# Nanobody mutations against a DUF779 domain-containing protein

Target, a DUF779 domain-containing protein from Betaproteobacteria: MAIQRVVASDAALNLINDLKLRHGELIFHQSGGCCDGSAPMCFAAGEFMLGDADILLGEIGNVPFYMSKSQYEYWKHTQLIIDAIPGNGGMFSLERPSGLRFITRSRLFTDEELSDL

Starting nanobody (numbered sequentially, not by an antibody scheme): QVQLVESGGGLVQAGDSLRLSCAASGRTYSIRIMGWFRQAPGKERERVASISWRGGVTDYADSVKGRFTISRDNAKRTLYLQMNTLKPEDTAVYYCAALANYNKAYWGQGTQVTVSS

Modelled complex:
């Protein structure tokens, strides 16, 4: 019953599985921005170089999901819910040829959930 | 800022080889990933190959695996694409692209590759 800071919709999990078949091991990185304009990006493991300020938020579909420490301060009271919808993915994001893109939806944790973190 | 300048395109015959270069200048230490994209007439722009700027981890589109090799020379801040066994379907404008910190995207102006049968 551990509360997860990041989770994925069924649509996102299906896309993750397809990308694993084509590209092998993956990572996610939530792009910068303080507001609703940030987006999750999906790369082959090692293709996107992590820096000292990047932290592991959790896993979706057994894929590690990273964000910066500064982004974490913005998001730390919310659960990130990664979804996949029609559209063009980010520049180097692996889903781009599929006609789908990953997006970040969010909800506030309840007080009970926050105490369990 | 980052500036990208491609060179090496041209007209070749099927079966020939060609090497593209992309010189990067400006704040290149902020680059996390670089790659080559192409756009053929009547088609969407597609990723051809990408490489982590410092780590050397590569990824390729299925259509070019085994024929194209992406590489970099960090001392010269130059990205390369070695294209072997060229086919008419490789005809496209080829773009150098970079993704830097904070999701900053940079594109070159493109170089034409034409492969005649």
């Amino acid at each position: 019953m551990a509360i997860q800071r990041v989770v994925a919709s069924d649509a996102a999990l299906n896309l993750i599985n397809d990308l694993k078949l084509r590209h092998g091991e993956l990572i996610f990185h939530q792009s910068g921005g303080c507001c609703d304009g940030s987006a999750p990006m999906c790369f082959a493991a090692g293709e996107f170089m992590l820096g000292d300020a990047d932290i592991l938020l959790g896993e979706i579909g057994n894929v590690p999901f990273y964000m910066s420490k500064s982004q974490y301060e913005y998001w730390k009271h919310t659960q990130l819910i990664i979804d996949a919808i029609p559209g063009n993915g980010g520049m180097f994001s692996l889903e781009r040829p599929s006609g789908l893109r990953f997006i970040t939806r969010s909800r506030l944790f309840t007080d009970e959930e926050l105490s369990d973190l | 800022q980052v500036q990208l300048v491609e060179s090496g395109g041209g007209l070749v015959q099927a079966g020939d080889s060609l090497r593209l270069s992309c010189a990067a200048s400006g704040r290149t230490y902020s680059i996390r990933i670089m790659g080559w994209f192409r756009q053929a007439p009547g088609k969407e722009r597609e990723r051809v190959a990408s490489i982590s700027w410092r780590g050397g981890v590569t990824d390729y589109a299925d259509s070019v695996k085994g024929r194209f090799t992406i590489s970099r020379d960090n001392a010269k801040r130059t990205l390369y694409l070695q294209m072997n066994t060229l086919k008419p379907e490789d005809t496209a404008v080829y773009y150098c692209a970079a993704l830097a910190n904070y999701n900053k995207a940079y594109w070159g102006q493109g170089t034409q590759v034409t492969v005649s049968s």

All structures and binding effects described here came from computation, not from experiment.

## 1. R32Y

The binder's R32, in CDR1, lay against target F48 and formed a salt bridge with target D54. R32Y was predicted to weaken binding sharply. The candidate had no reliable bound pose, so its contacts could not be read. Tyrosine may have lacked the reach or charge that suited this site. The starting design remained the running best.

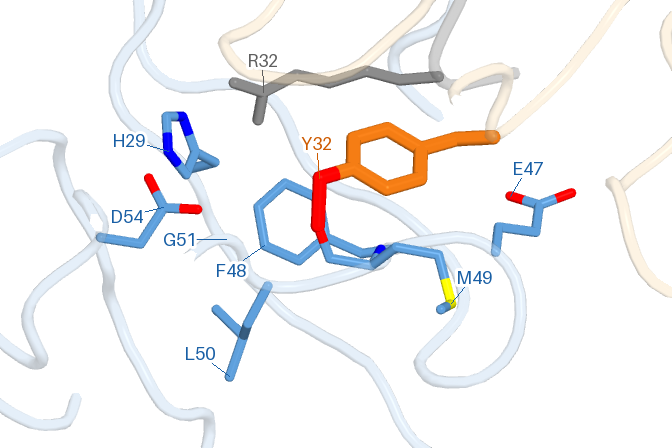
R32Y near target F48, M49 and D54, with the old side chain in gray, the new one in orange and target residues in blue. Throughout, dashed lines are the polar contacts of just the one model drawn; the discussion ignores those that don't recur across predictions.

## 2. S50R

In CDR2, S50 hydrogen-bonded to target E47 and touched target F92. Given S50R, the binder was expected to bind about as well as before. The arginine made a salt bridge with E47 and a hydrogen bond to the F92 backbone, but binder D59 and D62 lost their links to target H23 and R22. Gains and losses may have cancelled, and the mutation was not kept.

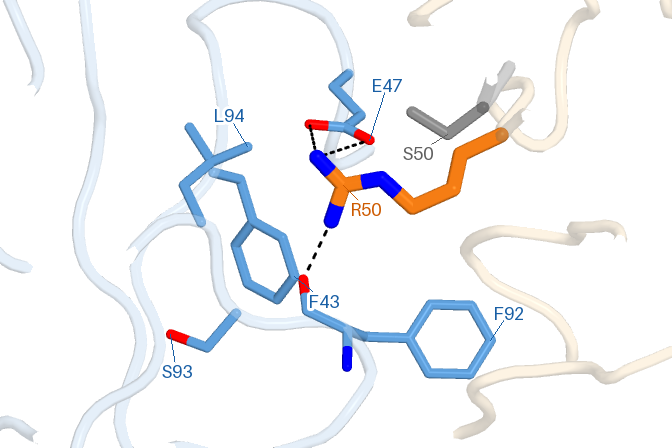
S50R with target F43, E47 and F92.

## 3. A97I

A97, at the base of CDR3, rested against target F92. The A97I variant showed far poorer predicted binding and was dropped. No trustworthy pose emerged, though a branched side chain plausibly overfilled a space that had fitted a methyl group beside the ring.

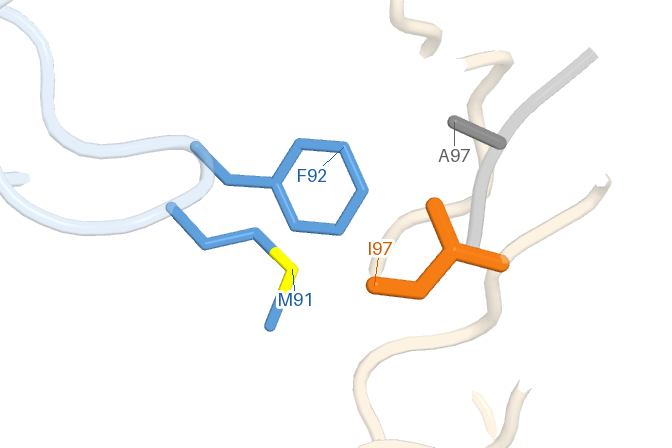
A97I beside target M91 and F92.

## 4. D59Y

D59, in CDR2, hydrogen-bonded to target H23 but sat close to the like charge of target E47. D59Y strengthened predicted binding and became the running best.

The tyrosine packed against target H23 and L94. Elsewhere, binder I33 reached target F43 and F48, and binder E44 paired with target R96, while binder S50 and A105 lost some packing. Replacing a repelled carboxylate with a ring that covered nonpolar surface probably outweighed the lost hydrogen bond.

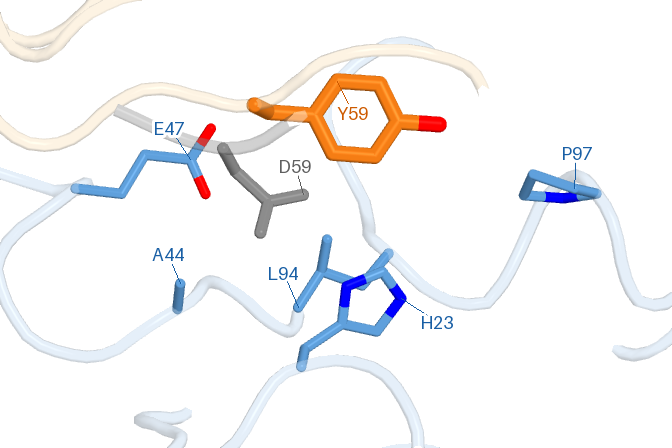
D59Y among target H23, E47 and L94.

## 5. L99V

In the running best, L99 of CDR3 touched three target phenylalanines: F43, F48 and F92. Given L99V, the binder was expected to bind much worse. Valine reached only F92, and binder N103 lost its hydrogen bond to target S31 and its contact with target M41. The shorter side chain probably left a gap in the aromatic cluster, so leucine stayed.

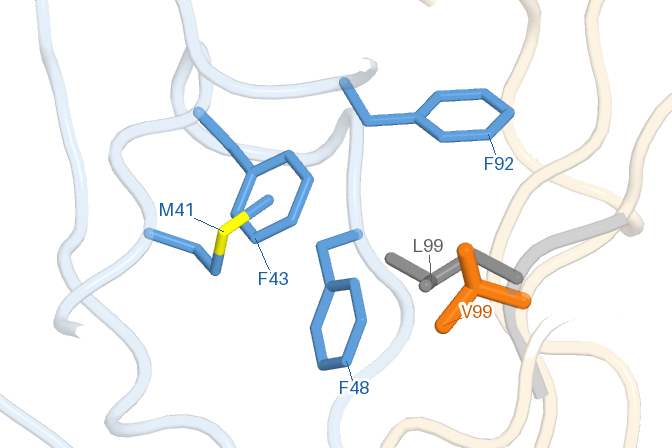
L99V with target F43, F48 and F92.

## 6. I33M

I33, in CDR1, contacted target F43, E47, F48 and F92. The I33M variant showed essentially unchanged predicted binding. Methionine kept all those contacts except F48, suggesting that another flexible, nonaromatic hydrophobe could do the same job. It was not carried forward.

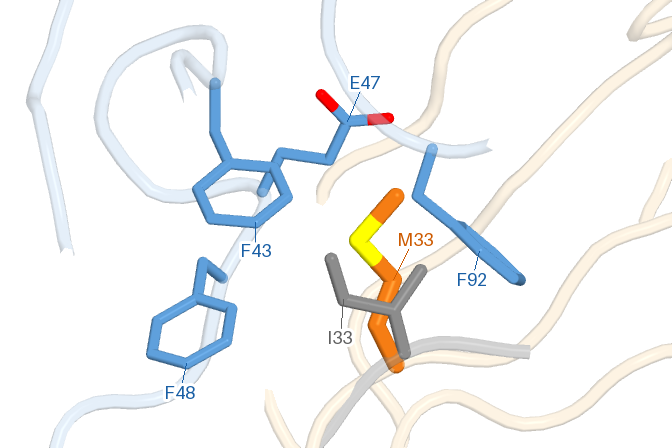
I33M against target F43, E47, F48 and F92.

## 7. N103Q

N103, in CDR3, hydrogen-bonded to target H29 and S31 and packed against S31 and M41. N103Q left modelled binding about the same. Glutamine kept the packing and bonded to both the side chain and backbone of H29, giving up the bond to S31, while binder Y102 gained contact with target S68. The longer amide apparently traded one polar partner for another, and the running best stood.

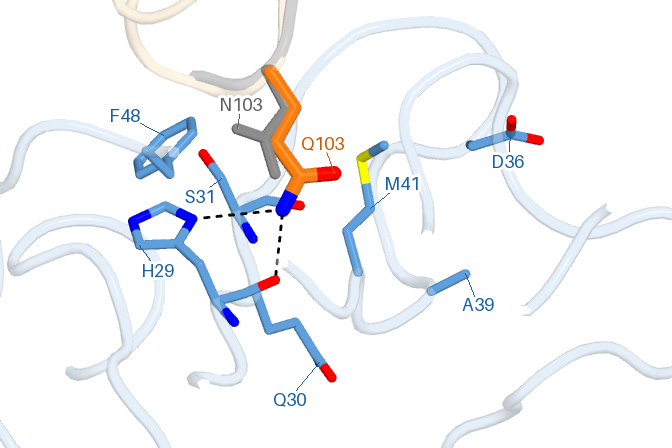
N103Q near target H29, S31 and M41.

## 8. A105I

A105, in CDR3, had no persistent target contact in the running best. With A105I, the binder was expected to bind better. Isoleucine reached target M91 and F92, and binder S50 regained its contact with F92. The larger side chain likely buried hydrophobic surface that alanine had left uncovered. D59Y+A105I became the running best.

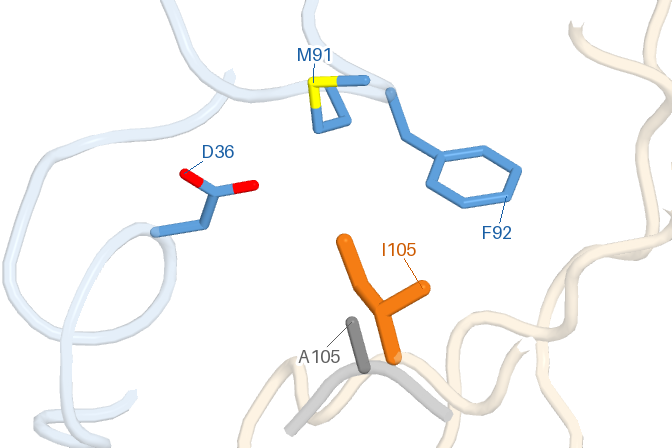
A105I beside target M91 and F92.

## 9. S50R

S50R was tried again, now on D59Y+A105I, where the serine bonded to target E47 and touched target F92. This variant showed far poorer predicted binding and was discarded.

R50 made the same contacts as in candidate 2. This time, however, the binder's framework residue R47 lost its salt bridge to target E47, its hydrogen bond to the F92 backbone and its packing on F92, and touched target L94 instead. The two arginines seemed to compete for the same partners, so a mutation tolerated in one background was costly in another.

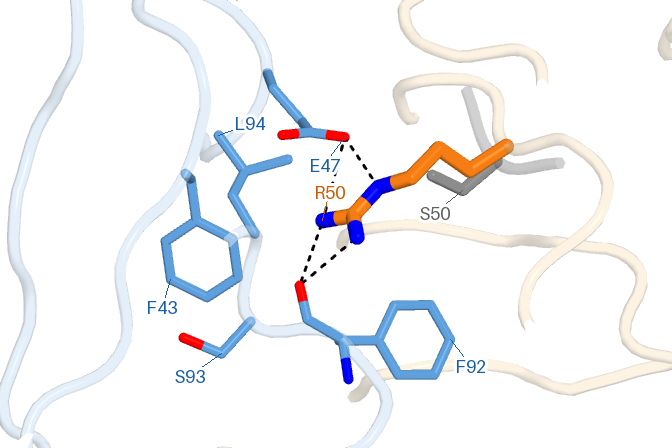
S50R with target E47, F92 and L94.

## 10. S50V

The same serine, with its hydrogen bond to target E47 and its contact with target F92, was next changed to valine. S50V greatly weakened predicted binding and was not kept. Valine touched both residues but could not hydrogen-bond through its side chain, and binder Y59 lost contact with target L94. Together with the arginine result, this suggested that the running best had little room here for more than a small polar group.

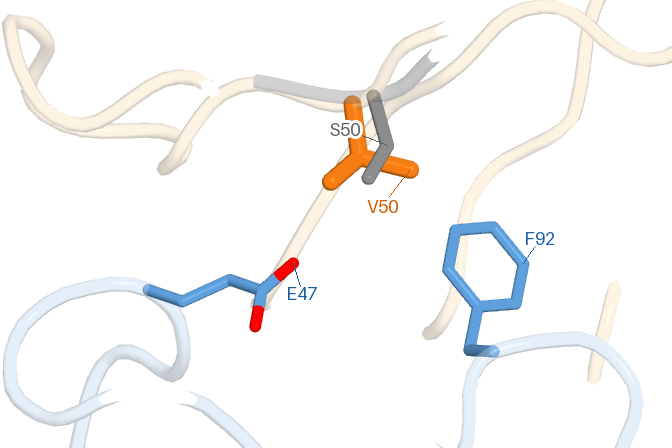
S50V between target E47 and F92.

## 11. S52W

S52, in CDR2, lay against target E47. Given S52W, the binder was expected to bind far worse. Tryptophan reached target F43 and F48, but binder I33 lost its contacts with E47 and F48, and binder R47 lost its salt bridge to E47. The bulky ring probably gained its contacts by displacing more useful ones. Serine was retained.

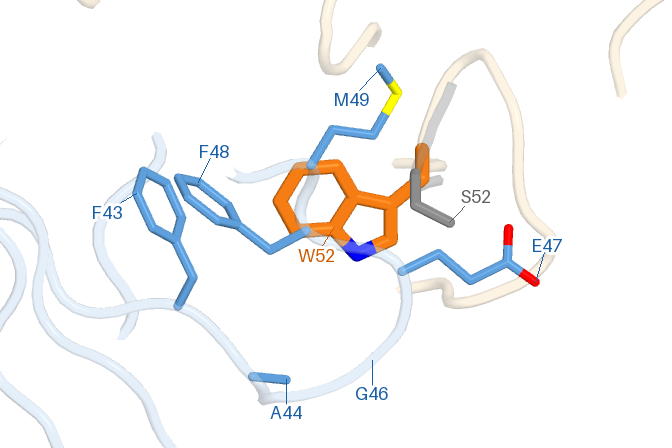
S52W near target F43, E47 and F48.

## 12. A100D

A100, in CDR3, made no consistent contact with the target. The A100D variant showed better predicted binding, and D59Y+A105I+A100D became the running best.

The aspartate only grazed target F48. Binder R32 gained packing on target M49 and lost its salt bridge to target D54, while binder Y102 came against target S31. The binder's I33 lost contact with F48, and its S50 lost the hydrogen bond to target E47. These shifts did not clearly explain the gain, which may have come indirectly through the shape or charge of the loop.

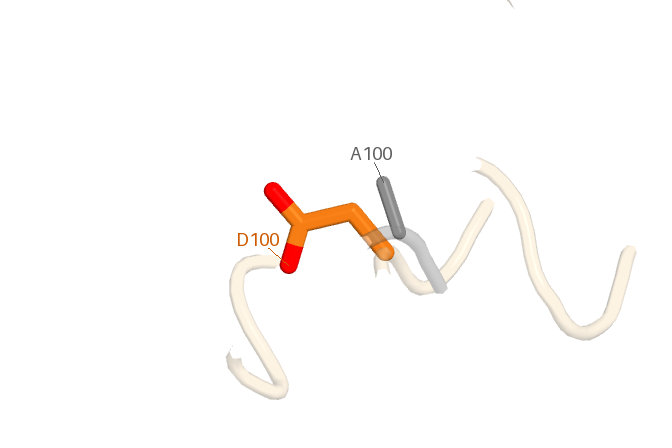
A100D, with no target residue close enough to be drawn.

## 13. I33Y

Binder I33 now touched target F43, E47 and F92. I33Y weakened predicted binding, and the running best was unchanged.

Tyrosine packed against target F43, F48 and F92 but not E47. Binder R47 and S52 also lost hold of E47, although the backbone of binder G56 bonded to it. Binder R32 moved from target M49 to target H29 and D54. Unlike the tolerated methionine, the rigid ring seemed to disturb the arrangement around E47.

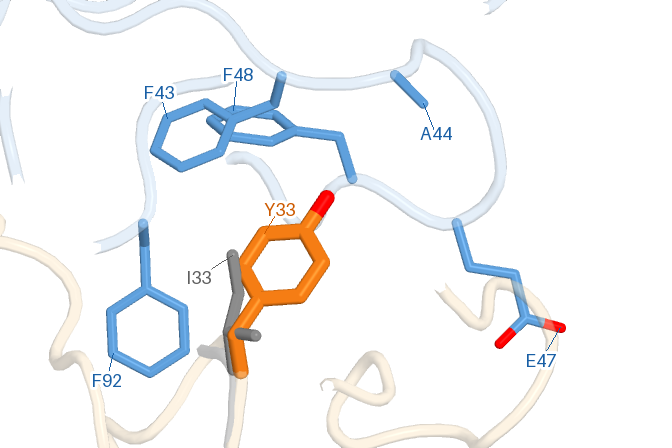
I33Y among target F43, E47, F48 and F92.

## 14. R54S

The binder's R54, in CDR2, rested on target M49. With R54S, the binder was expected to bind much as before. Serine made no lasting target contact, which suggested that this peripheral packing had contributed little. The mutation was not adopted.

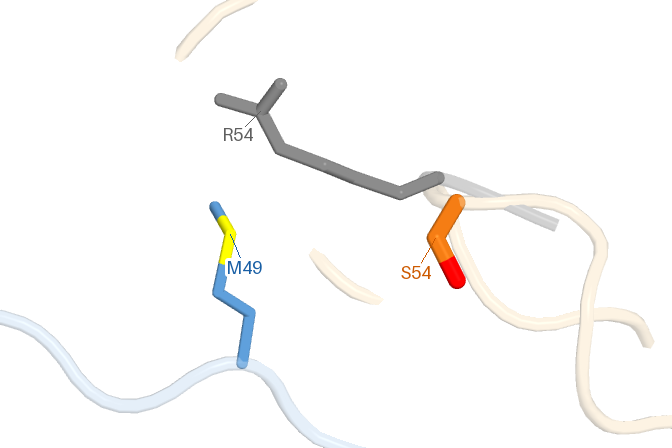
R54S near target M49.

## 15. R32Y

R32Y was revisited on the running best, where the arginine packed against target F48 and M49 and hydrogen-bonded to the M49 backbone. The variant showed much poorer predicted binding and was rejected.

Tyrosine kept the packing but not the hydrogen bond. Binder L99 also lost target F48, and binder N103 lost its bond to target S31. The salt bridge to target D54 was already absent, so it could not account for both R32Y results. More likely, the ring could not copy arginine's flexible reach to polar partners.

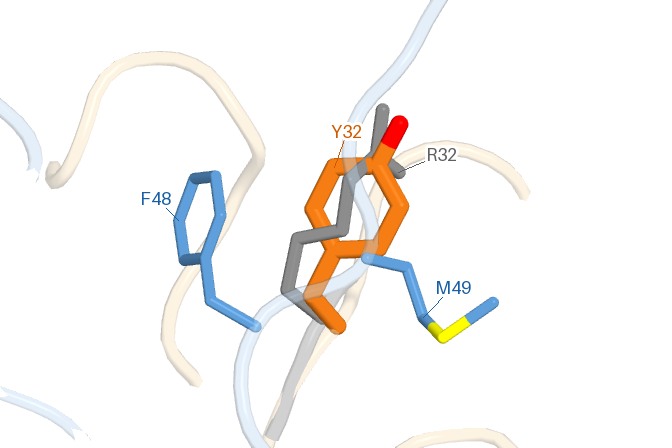
R32Y against target F48 and M49.

## 16. A98L

A98, in CDR3, only brushed target F92. A98L sharply weakened predicted binding, so alanine stayed. Leucine came no more firmly against F92. Binder S50 regained its bond to target E47, but binder R32 and Y102 lost their packing on target M49 and S31, respectively. These small changes did not explain so large a drop, though the extra bulk may have strained the binder's own loops.

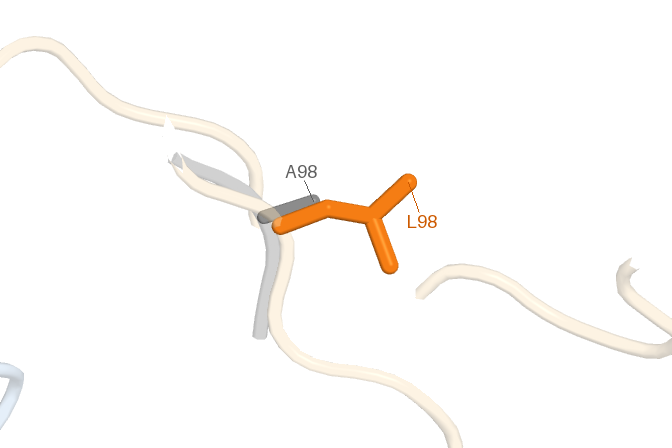
A98L, with no target residue near enough to appear.

## 17. Y102L

Y102, in CDR3, packed against target S31 and hydrogen-bonded to it through the binder's backbone. Given Y102L, the binder was expected to bind about equally well. Leucine preserved both contacts, so the aromatic ring and its hydroxyl appeared dispensable. The running best kept its tyrosine.

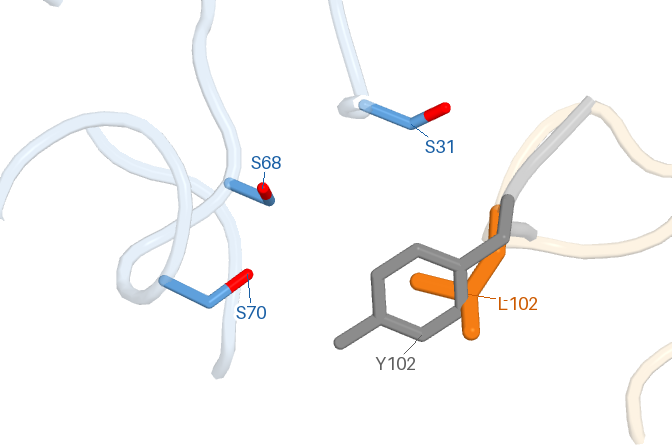
Y102L near target S31, S68 and S70.

## 18. N101A

N101, in CDR3, had only glancing contact with target H29, S31 and F48. The N101A variant showed little change in predicted binding. Alanine skimmed the same residues, and binder Y102 lost its packing on S31. The amide probably did little at the interface, and the mutation was left out.

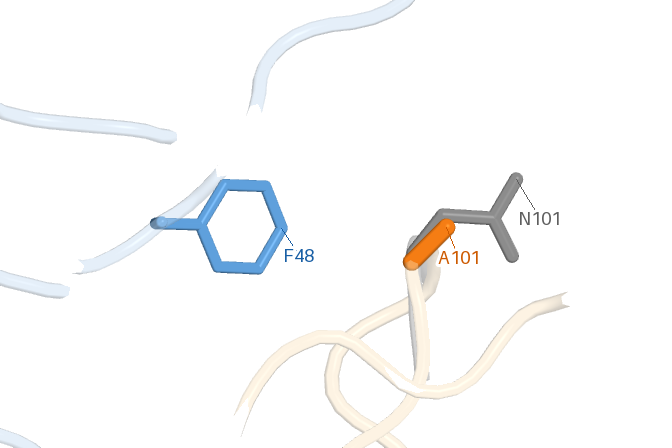
N101A near target F48.

## The final design and what the target wanted

The best design overall was D59Y+A100D+A105I, which had a confidently modelled interface and far better predicted binding than the start.

Final sequence: QVQLVESGGGLVQAGDSLRLSCAASGRTYSIRIMGWFRQAPGKERERVASISWRGGVTYYADSVKGRFTISRDNAKRTLYLQMNTLKPEDTAVYYCAALDNYNKIYWGQGTQVTVSS

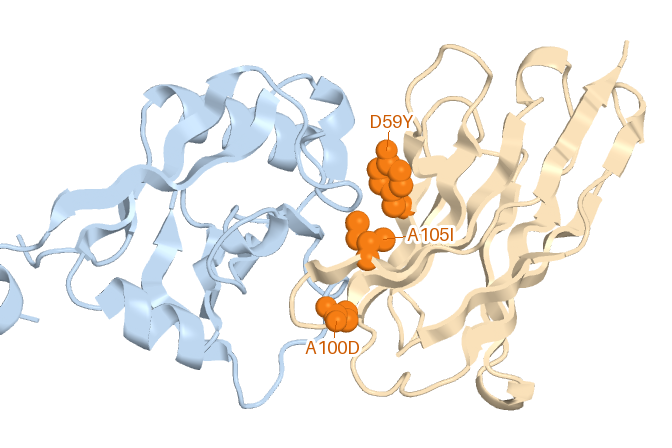
The final complex, with the target in pale blue, the binder in pale orange and the mutated side chains at 59, 100 and 105 as orange spheres.

The predictions favored close hydrophobic coverage of target F43, F48, M91 and F92. On the binder, that meant leucine at 99, isoleucine or methionine at 33 and isoleucine at 105, alongside the framework residues F37 and W107, which were never varied. Tyrosine at 59 extended the coverage to target H23 and L94 and removed a negative charge from beside target E47.

Among polar contacts, the predictions favored leaving binder R47 paired with target E47, since each candidate that broke this salt bridge fared worse. They also favored arginine at binder position 32, against target F48 and M49. Either amide served at binder position 103, and aspartate helped at 100 for unclear reasons. Binder positions 54, 101 and 102 tolerated the one substitution tried at each.

The changes to avoid, by these predictions, were added bulk at the small binder residues S50, S52, A97 and A98, tyrosine at 32 or 33, and a shorter side chain at 99. Larger side chains helped where they reached uncovered target surface, and tended to hurt where they displaced a neighbor's contacts.